# A nanobody interface with a DUF4325 domain-containing protein

Target sequence: MENTVKIKKRYLFFRKEAKKILRDIFKIKNEQKNLKNIYLDFLQVAFISRSFSDELLNTINYLESQGVLVDIINLKPNLKKLINRVEKIKEKIQKETGLGVVDK

Starting nanobody sequence: QVQLVESGGGLVQAEGSLRLSCLVSGDVPDILRMGWYRQAPGKQREFVARISGEGGTLYADSVRGRFTISKDNSKKTLYLQMGSLQPEDTAVYYCRLNADRPYWGQGTQVTVSS

The target was a DUF4325 domain-containing protein from candidate phyla bacteria. The site included helical residues from L57 to E64 and from P77 to E91, a strand running from L69 to I72, and nearby loop residues such as K36 and L75. Both chains are numbered sequentially, without an antibody numbering scheme.

All structures and effects on binding described here were computed, so they are plausible estimates and not measurements. Each variant was made from, and compared with, the best design up to that point, called the reference. The first reference was the starting nanobody, which could not be placed on the target with confidence.

## Positions in CDR1 and CDR2

The mutation R to G at position 50, in CDR2, appeared detrimental to predicted binding and was discarded. Glycine removed a long, positively charged side chain and made the backbone more flexible. Neither design had a reliable placement, however, so no particular contact could explain the decline.

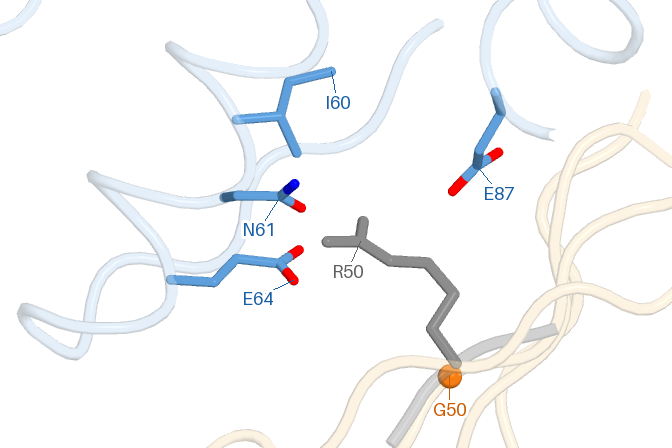
R to G at position 50 near target I60, N61, E64 and E87, with the old side chain in gray, the new in orange and target residues in blue. These views use one predicted model apiece and draw its polar contacts as dashes; a bond that most other predictions lack is treated as absent in the text.

The variant with R to Q at position 33, in CDR1, was predicted to bind about as tightly as the reference. Exchanging a charged side chain for a neutral, polar one left the binding mode unresolved, and R33 stayed.

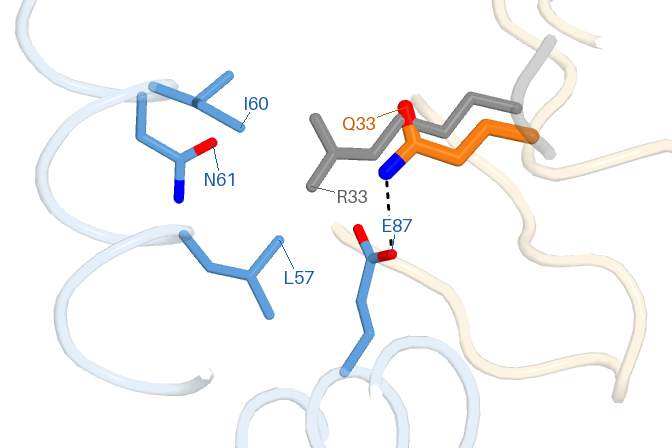
R to Q at position 33, with target L57, I60, N61 and E87.

Applied to the reference, R to W at position 33 strongly favored binding in the prediction. The nanobody now took up a defined position, with W33 lying against target I60 and E87 and hydrogen bonding to E87. Tryptophan combines a broad, rigid, nonpolar face with a ring NH that can donate a hydrogen bond. That combination probably suited a spot where an aliphatic side chain lay beside a carboxylate, whereas arginine and glutamine offered polar groups with much less nonpolar surface. This variant became the reference.

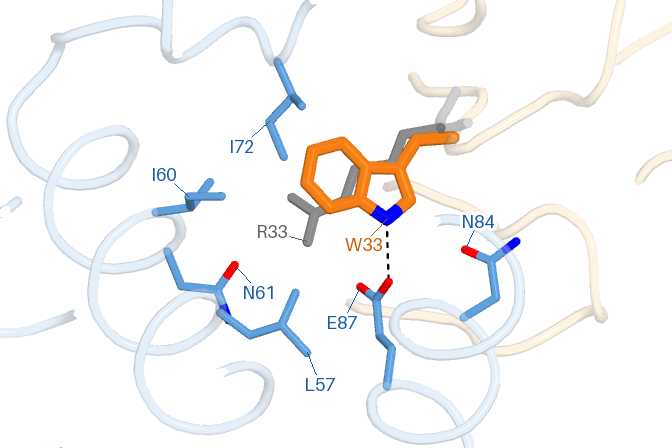
R to W at position 33, with target L57, I60, N61, I72, N84 and E87.

The mutation L to M at position 58, in CDR2, appeared inconsequential for predicted binding. Leucine had only grazed target N61, and the longer methionine rested against it more fully. Extra nonpolar contact with a polar amide seemed to be worth little, and L58 was retained.

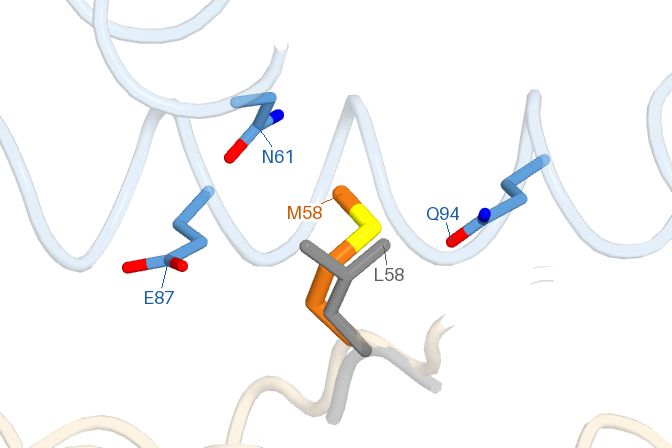
L to M at position 58, with target N61, E87 and Q94.

## Around the target's strand and neighboring helices

The next variant combined I to T at position 31, L to Y at position 32, W to Y at position 33 and P to M at position 102. It was predicted to bind far less tightly than the reference and was dropped. Binder I31 had only brushed target N84, but L32 had nestled against target I72, K80 and I83, W33 had engaged target I60 and E87, and P102 in CDR3 had rested on target Y39 and D71. The variant lost its defined placement. Disturbing two neighboring hydrophobic residues was a plausible cause, although no mutation could be singled out.

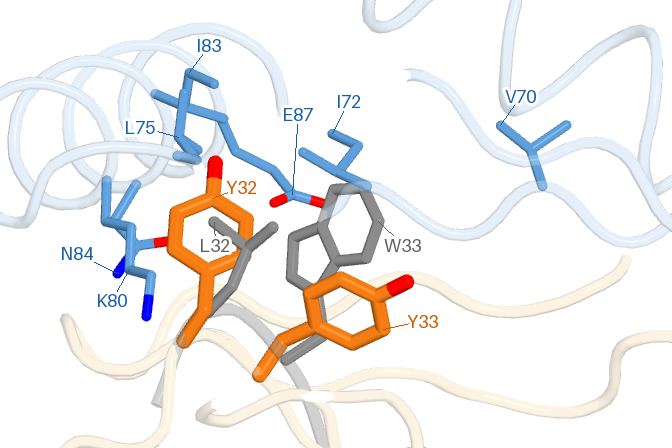
L to Y at position 32 and W to Y at position 33, laid onto the reference pose, with target V70, I72, L75, K80, I83, N84 and E87.

Introduced alone, L to R at position 32 strongly disfavored computed binding. Leucine had fitted among target I72, K80 and I83, and with arginine no dependable complex emerged. A charged group would be costly to bury between isoleucines and could also be repelled by the lysine. The position probably needed a compact nonpolar side chain, which would also fit the earlier result with tyrosine. L32 was kept.

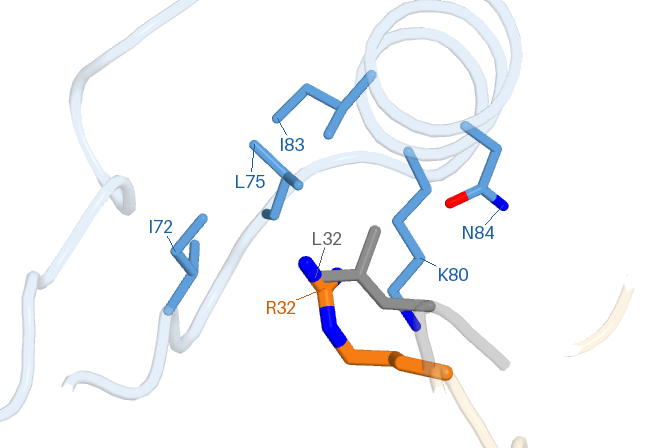
L to R at position 32, with target I72, L75, K80, I83 and N84.

Together, W to L at position 33, T to N at position 57, L to Q at position 58 and R to Y at position 96 appeared highly detrimental to predicted binding. In the reference, binder T57 had hydrogen bonded to target E91 through both backbone and side chain. R96 in CDR3 had formed salt bridges with target E64 and D71 and a hydrogen bond to the backbone of target V70, while L58 had made little contact. Tyrosine could not supply the charge of R96, nor leucine the hydrogen bond of W33. Any of these changes might have contributed to the loss of a defined placement, and the set was rejected.

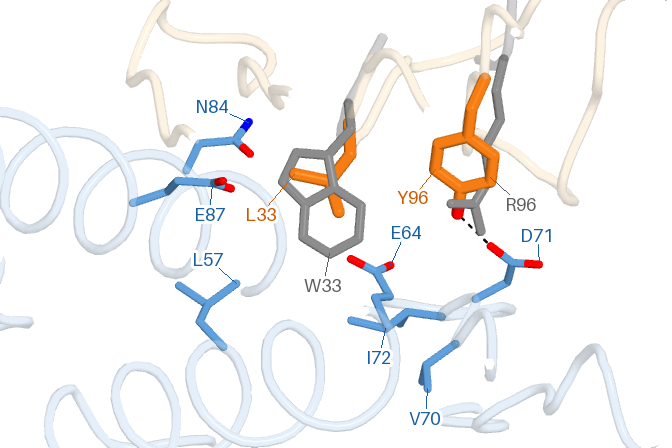
W to L at position 33 and R to Y at position 96, with target L57, E64, V70, D71, I72, N84 and E87.

The variant with S to Q at position 52, in CDR2, was expected to bind far more weakly than the reference. Serine had sat directly against target N84, and with glutamine the nanobody could no longer be positioned reliably. Since both residues are polar, size was the likelier problem: a longer side chain may have held the loop away from the helix. S52 remained.

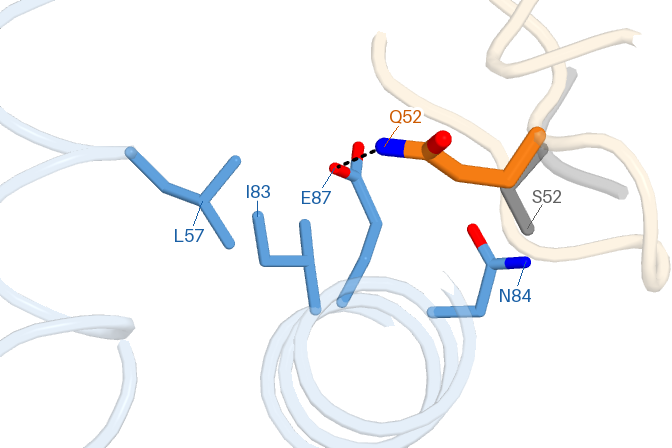
S to Q at position 52, with target L57, I83, N84 and E87.

The combination of I to L at position 31, W to K at position 33, G to Y at position 56 and A to Y at position 99 strongly disfavored binding in the model and was set aside. Binder I31 had lain at the margin of target N84, G56 had skimmed target K88 and E91, and the backbone of A99 had hydrogen bonded to target K80. The variant had no settled binding mode. Lysine resembled the original arginine at position 33 and may have undone the gain from tryptophan, but crowding by either new tyrosine was also possible.

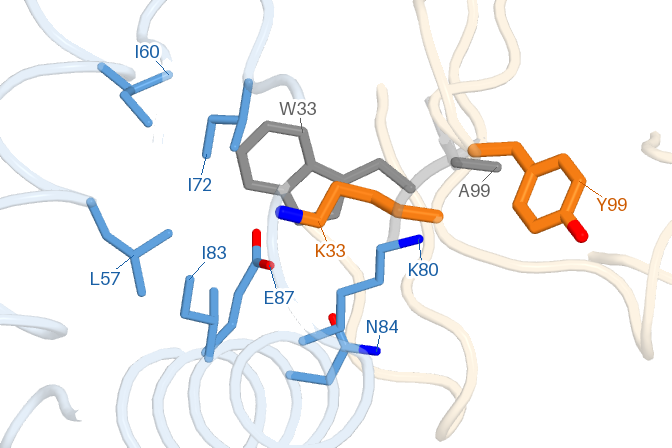
W to K at position 33 and A to Y at position 99, laid onto the reference pose, with target L57, I60, I72, K80, I83, N84 and E87.

## CDR2 and the polar helix surfaces

The mutation R to K at position 50 appeared severely detrimental to predicted binding and was not kept. Binder R50 had hydrogen bonded to target N61 and formed a salt bridge with target E87. Lysine preserved the charge, yet the placement became uncertain. Arginine reaches farther, and its flat guanidinium group can donate hydrogen bonds in several directions, so geometry probably mattered as well as charge. This reading also fitted the earlier decline with glycine.

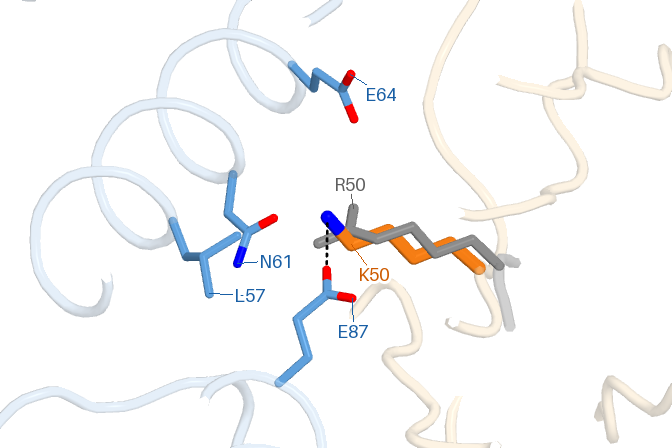
R to K at position 50, with target L57, N61, E64 and E87.

The variant with L to R at position 58 was predicted to bind more tightly and became the reference. Where leucine had scarcely reached target N61, arginine lay along it, hydrogen bonded to it and formed a salt bridge with target E64. Methionine had added contact here without benefit, which suggested that the polar interactions made the difference. Elsewhere, binder D30 gained contact with target P77, while binder Y37 lost its packing against target E64 and binder N98 lost a hydrogen bond to target D71.

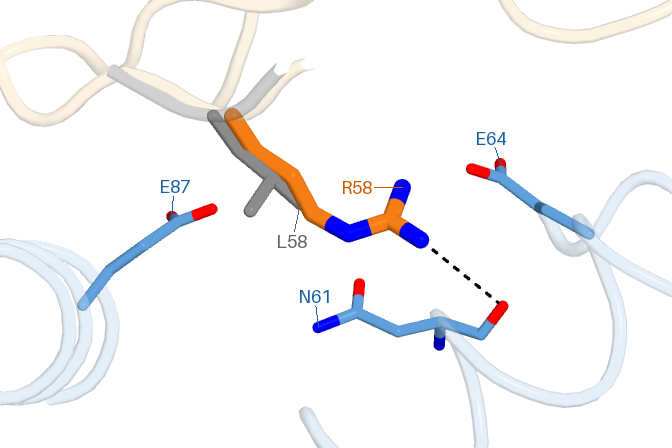
L to R at position 58, with target N61, E64 and E87.

Applied to this reference, G to A at position 56 and P to V at position 102 together favored predicted binding, and both were carried forward. Glycine had made only glancing contact with target K88 and E91, whereas alanine fitted against both and against target E87. Its methyl group may have filled a shallow space among the aliphatic stems of these charged residues. Valine kept proline's contact with target D71 but not that with target Y39.

The gain could not be divided between the two mutations, and it came despite losses elsewhere. Binder W33 and S52 no longer sat closely against target E87 and N84, respectively, and the backbone of binder E54 lost a hydrogen bond to target K88.

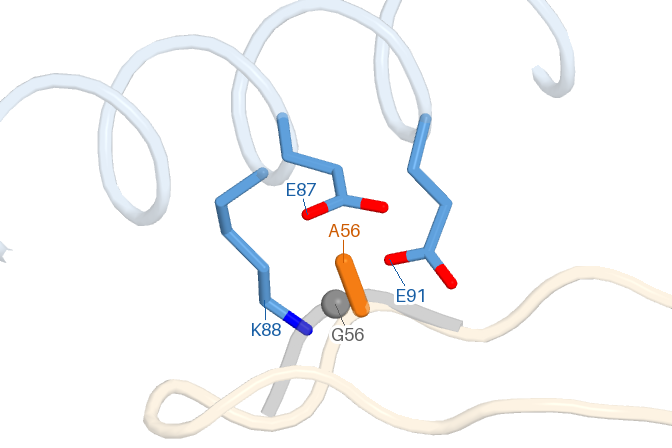
G to A at position 56, with target E87, K88 and E91.

## The CDR loops along the target's K80 helix

The pair S to I at position 52 and D to F at position 100 appeared highly detrimental to computed binding and was discarded. Binder S52 had been in light contact with target N84 and E87, and D100 with target I73, N74 and K80. Both gave way to larger hydrophobic residues, and no convincing complex remained. Crowding at position 52 would agree with the glutamine result, although removing a negative charge near target K80 could also have mattered.

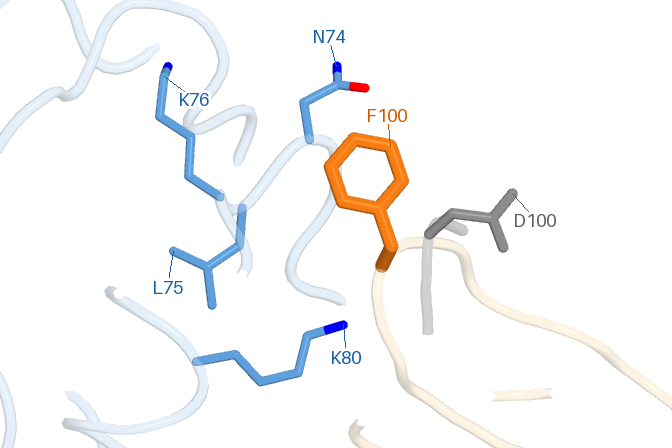
D to F at position 100, with target N74, L75, K76 and K80.

Another variant carried R to Y at position 50, R to P at position 58, R to Y at position 96 and N to G at position 98. It was predicted to bind far less tightly, and the reference stood. Between them, the arginines had formed salt bridges with target E64, D71 and E87 and hydrogen bonds to target N61 and the V70 backbone. Binder N98 had rested on target I72 and hydrogen bonded to its backbone. Stripping so much positive charge from opposite an acidic surface plausibly explained the loss of a defined placement, though proline and glycine could also have altered the binder's backbone.

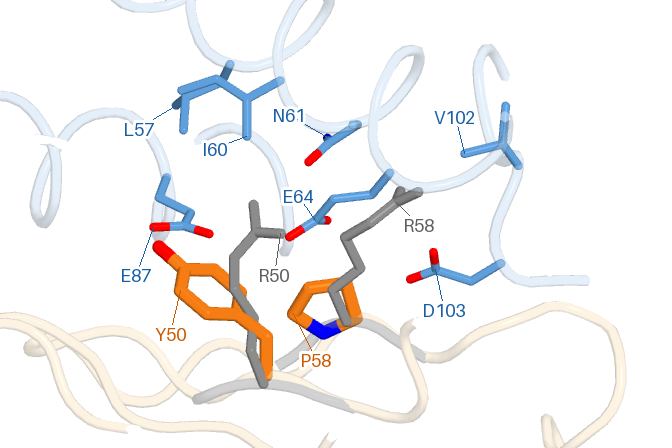
R to Y at position 50 and R to P at position 58, laid onto the reference pose, with target L57, I60, N61, E64, E87, V102 and D103.

In combination, P to S at position 29, E to Y at position 54, N to D at position 98 and A to S at position 99 favored binding in the prediction, and all entered the reference. Binder E54 had contacted only target N84, but Y54 spread across target K81, N84, R85 and K88. An aromatic ring suits the long stems and cationic ends of lysine and arginine, making Y54 the likeliest contributor, although it was not tested alone.

Binder S29 and D98 made no consistent contact, giving up the slight touch of P29 on target K80 and the hold of N98 on target I72. S99 preserved the backbone hydrogen bond to target K80. Binder W33 regained its packing against target E87, the backbone of binder G53 hydrogen bonded to target N84, and binder L32 lost contact with target I72.

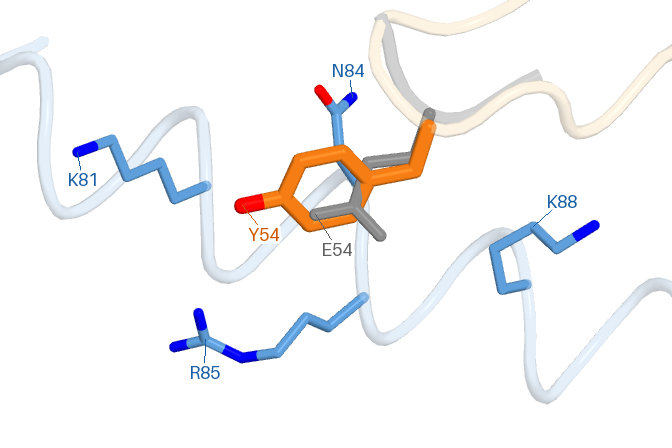
E to Y at position 54, with target K81, N84, R85 and K88.

The mutation G to Y at position 55 appeared inconsequential for predicted binding and was not adopted. Like glycine, tyrosine only brushed target K88 and E91, although binder W33 picked up contact with target L57. The new ring probably pointed toward solvent, where it would add little.

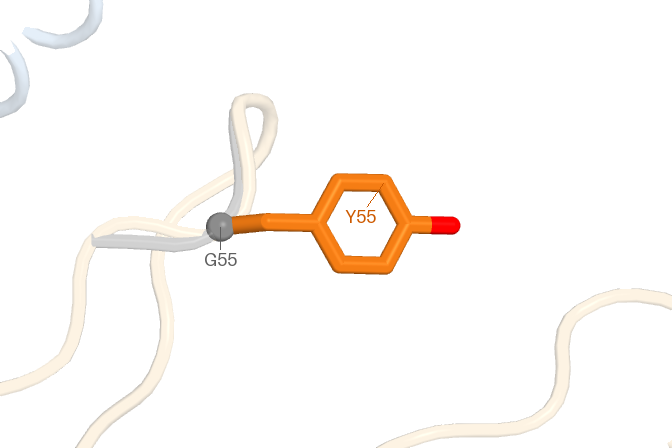
G to Y at position 55, with no target residue near enough to be drawn.

## The assembled interface

The best design overall retained the mutations to S29, W33, Y54, A56, R58, D98, S99 and V102. It had a confidently modelled interface and was predicted to bind far better than the starting nanobody.

Final nanobody sequence: QVQLVESGGGLVQAEGSLRLSCLVSGDVSDILWMGWYRQAPGKQREFVARISGYGATRYADSVRGRFTISKDNSKKTLYLQMGSLQPEDTAVYYCRLDSDRVYWGQGTQVTVSS

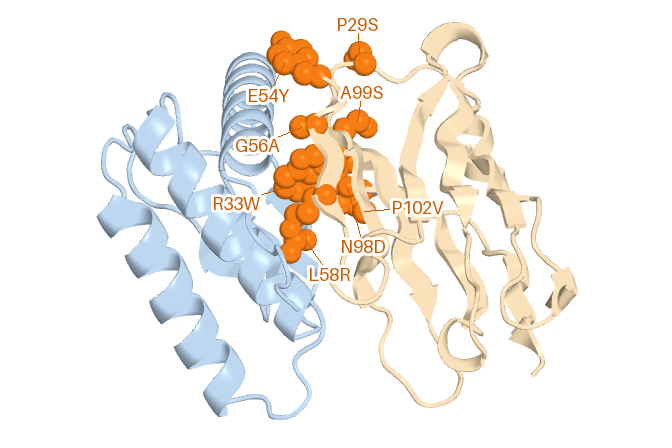
The whole final complex, with the target in pale blue, the binder in pale orange and side chains that differ from the start as orange spheres.

## What the target wanted from a binder

The predictions favored a hydrophobic center in CDR1. Binder position 32 suited leucine, against target K80 and I83. Position 33 suited tryptophan, which covered target I60 and I72, hydrogen bonded to target E87 and gave the only large predicted gain.

Beside that center, the predictions favored arginines. Binder R50 and R58 engaged target N61 and E64, with R50 also reaching target E87. Binder R96 paired with target D71 and the V70 backbone, though it was only ever replaced alongside other residues. Along the target helix from K81 to E91, the favored arrangement was a small S52, an aromatic Y54, a compact A56 and a hydrogen-bonding T57, with the evidence for the last three coming from combined mutations. Framework residues Y37, Q44, R45, F47 and W104, which were never varied, extended the modelled interface over target K36, E64 and L69.

The predictions argued against arginine at binder position 32, larger side chains at position 52, and replacing W33 or the interface arginines, even with lysine at position 50. Added nonpolar surface brought no predicted benefit as methionine at position 58 or tyrosine at position 55, suggesting that a new side chain needed both to reach the target and to match its local chemistry.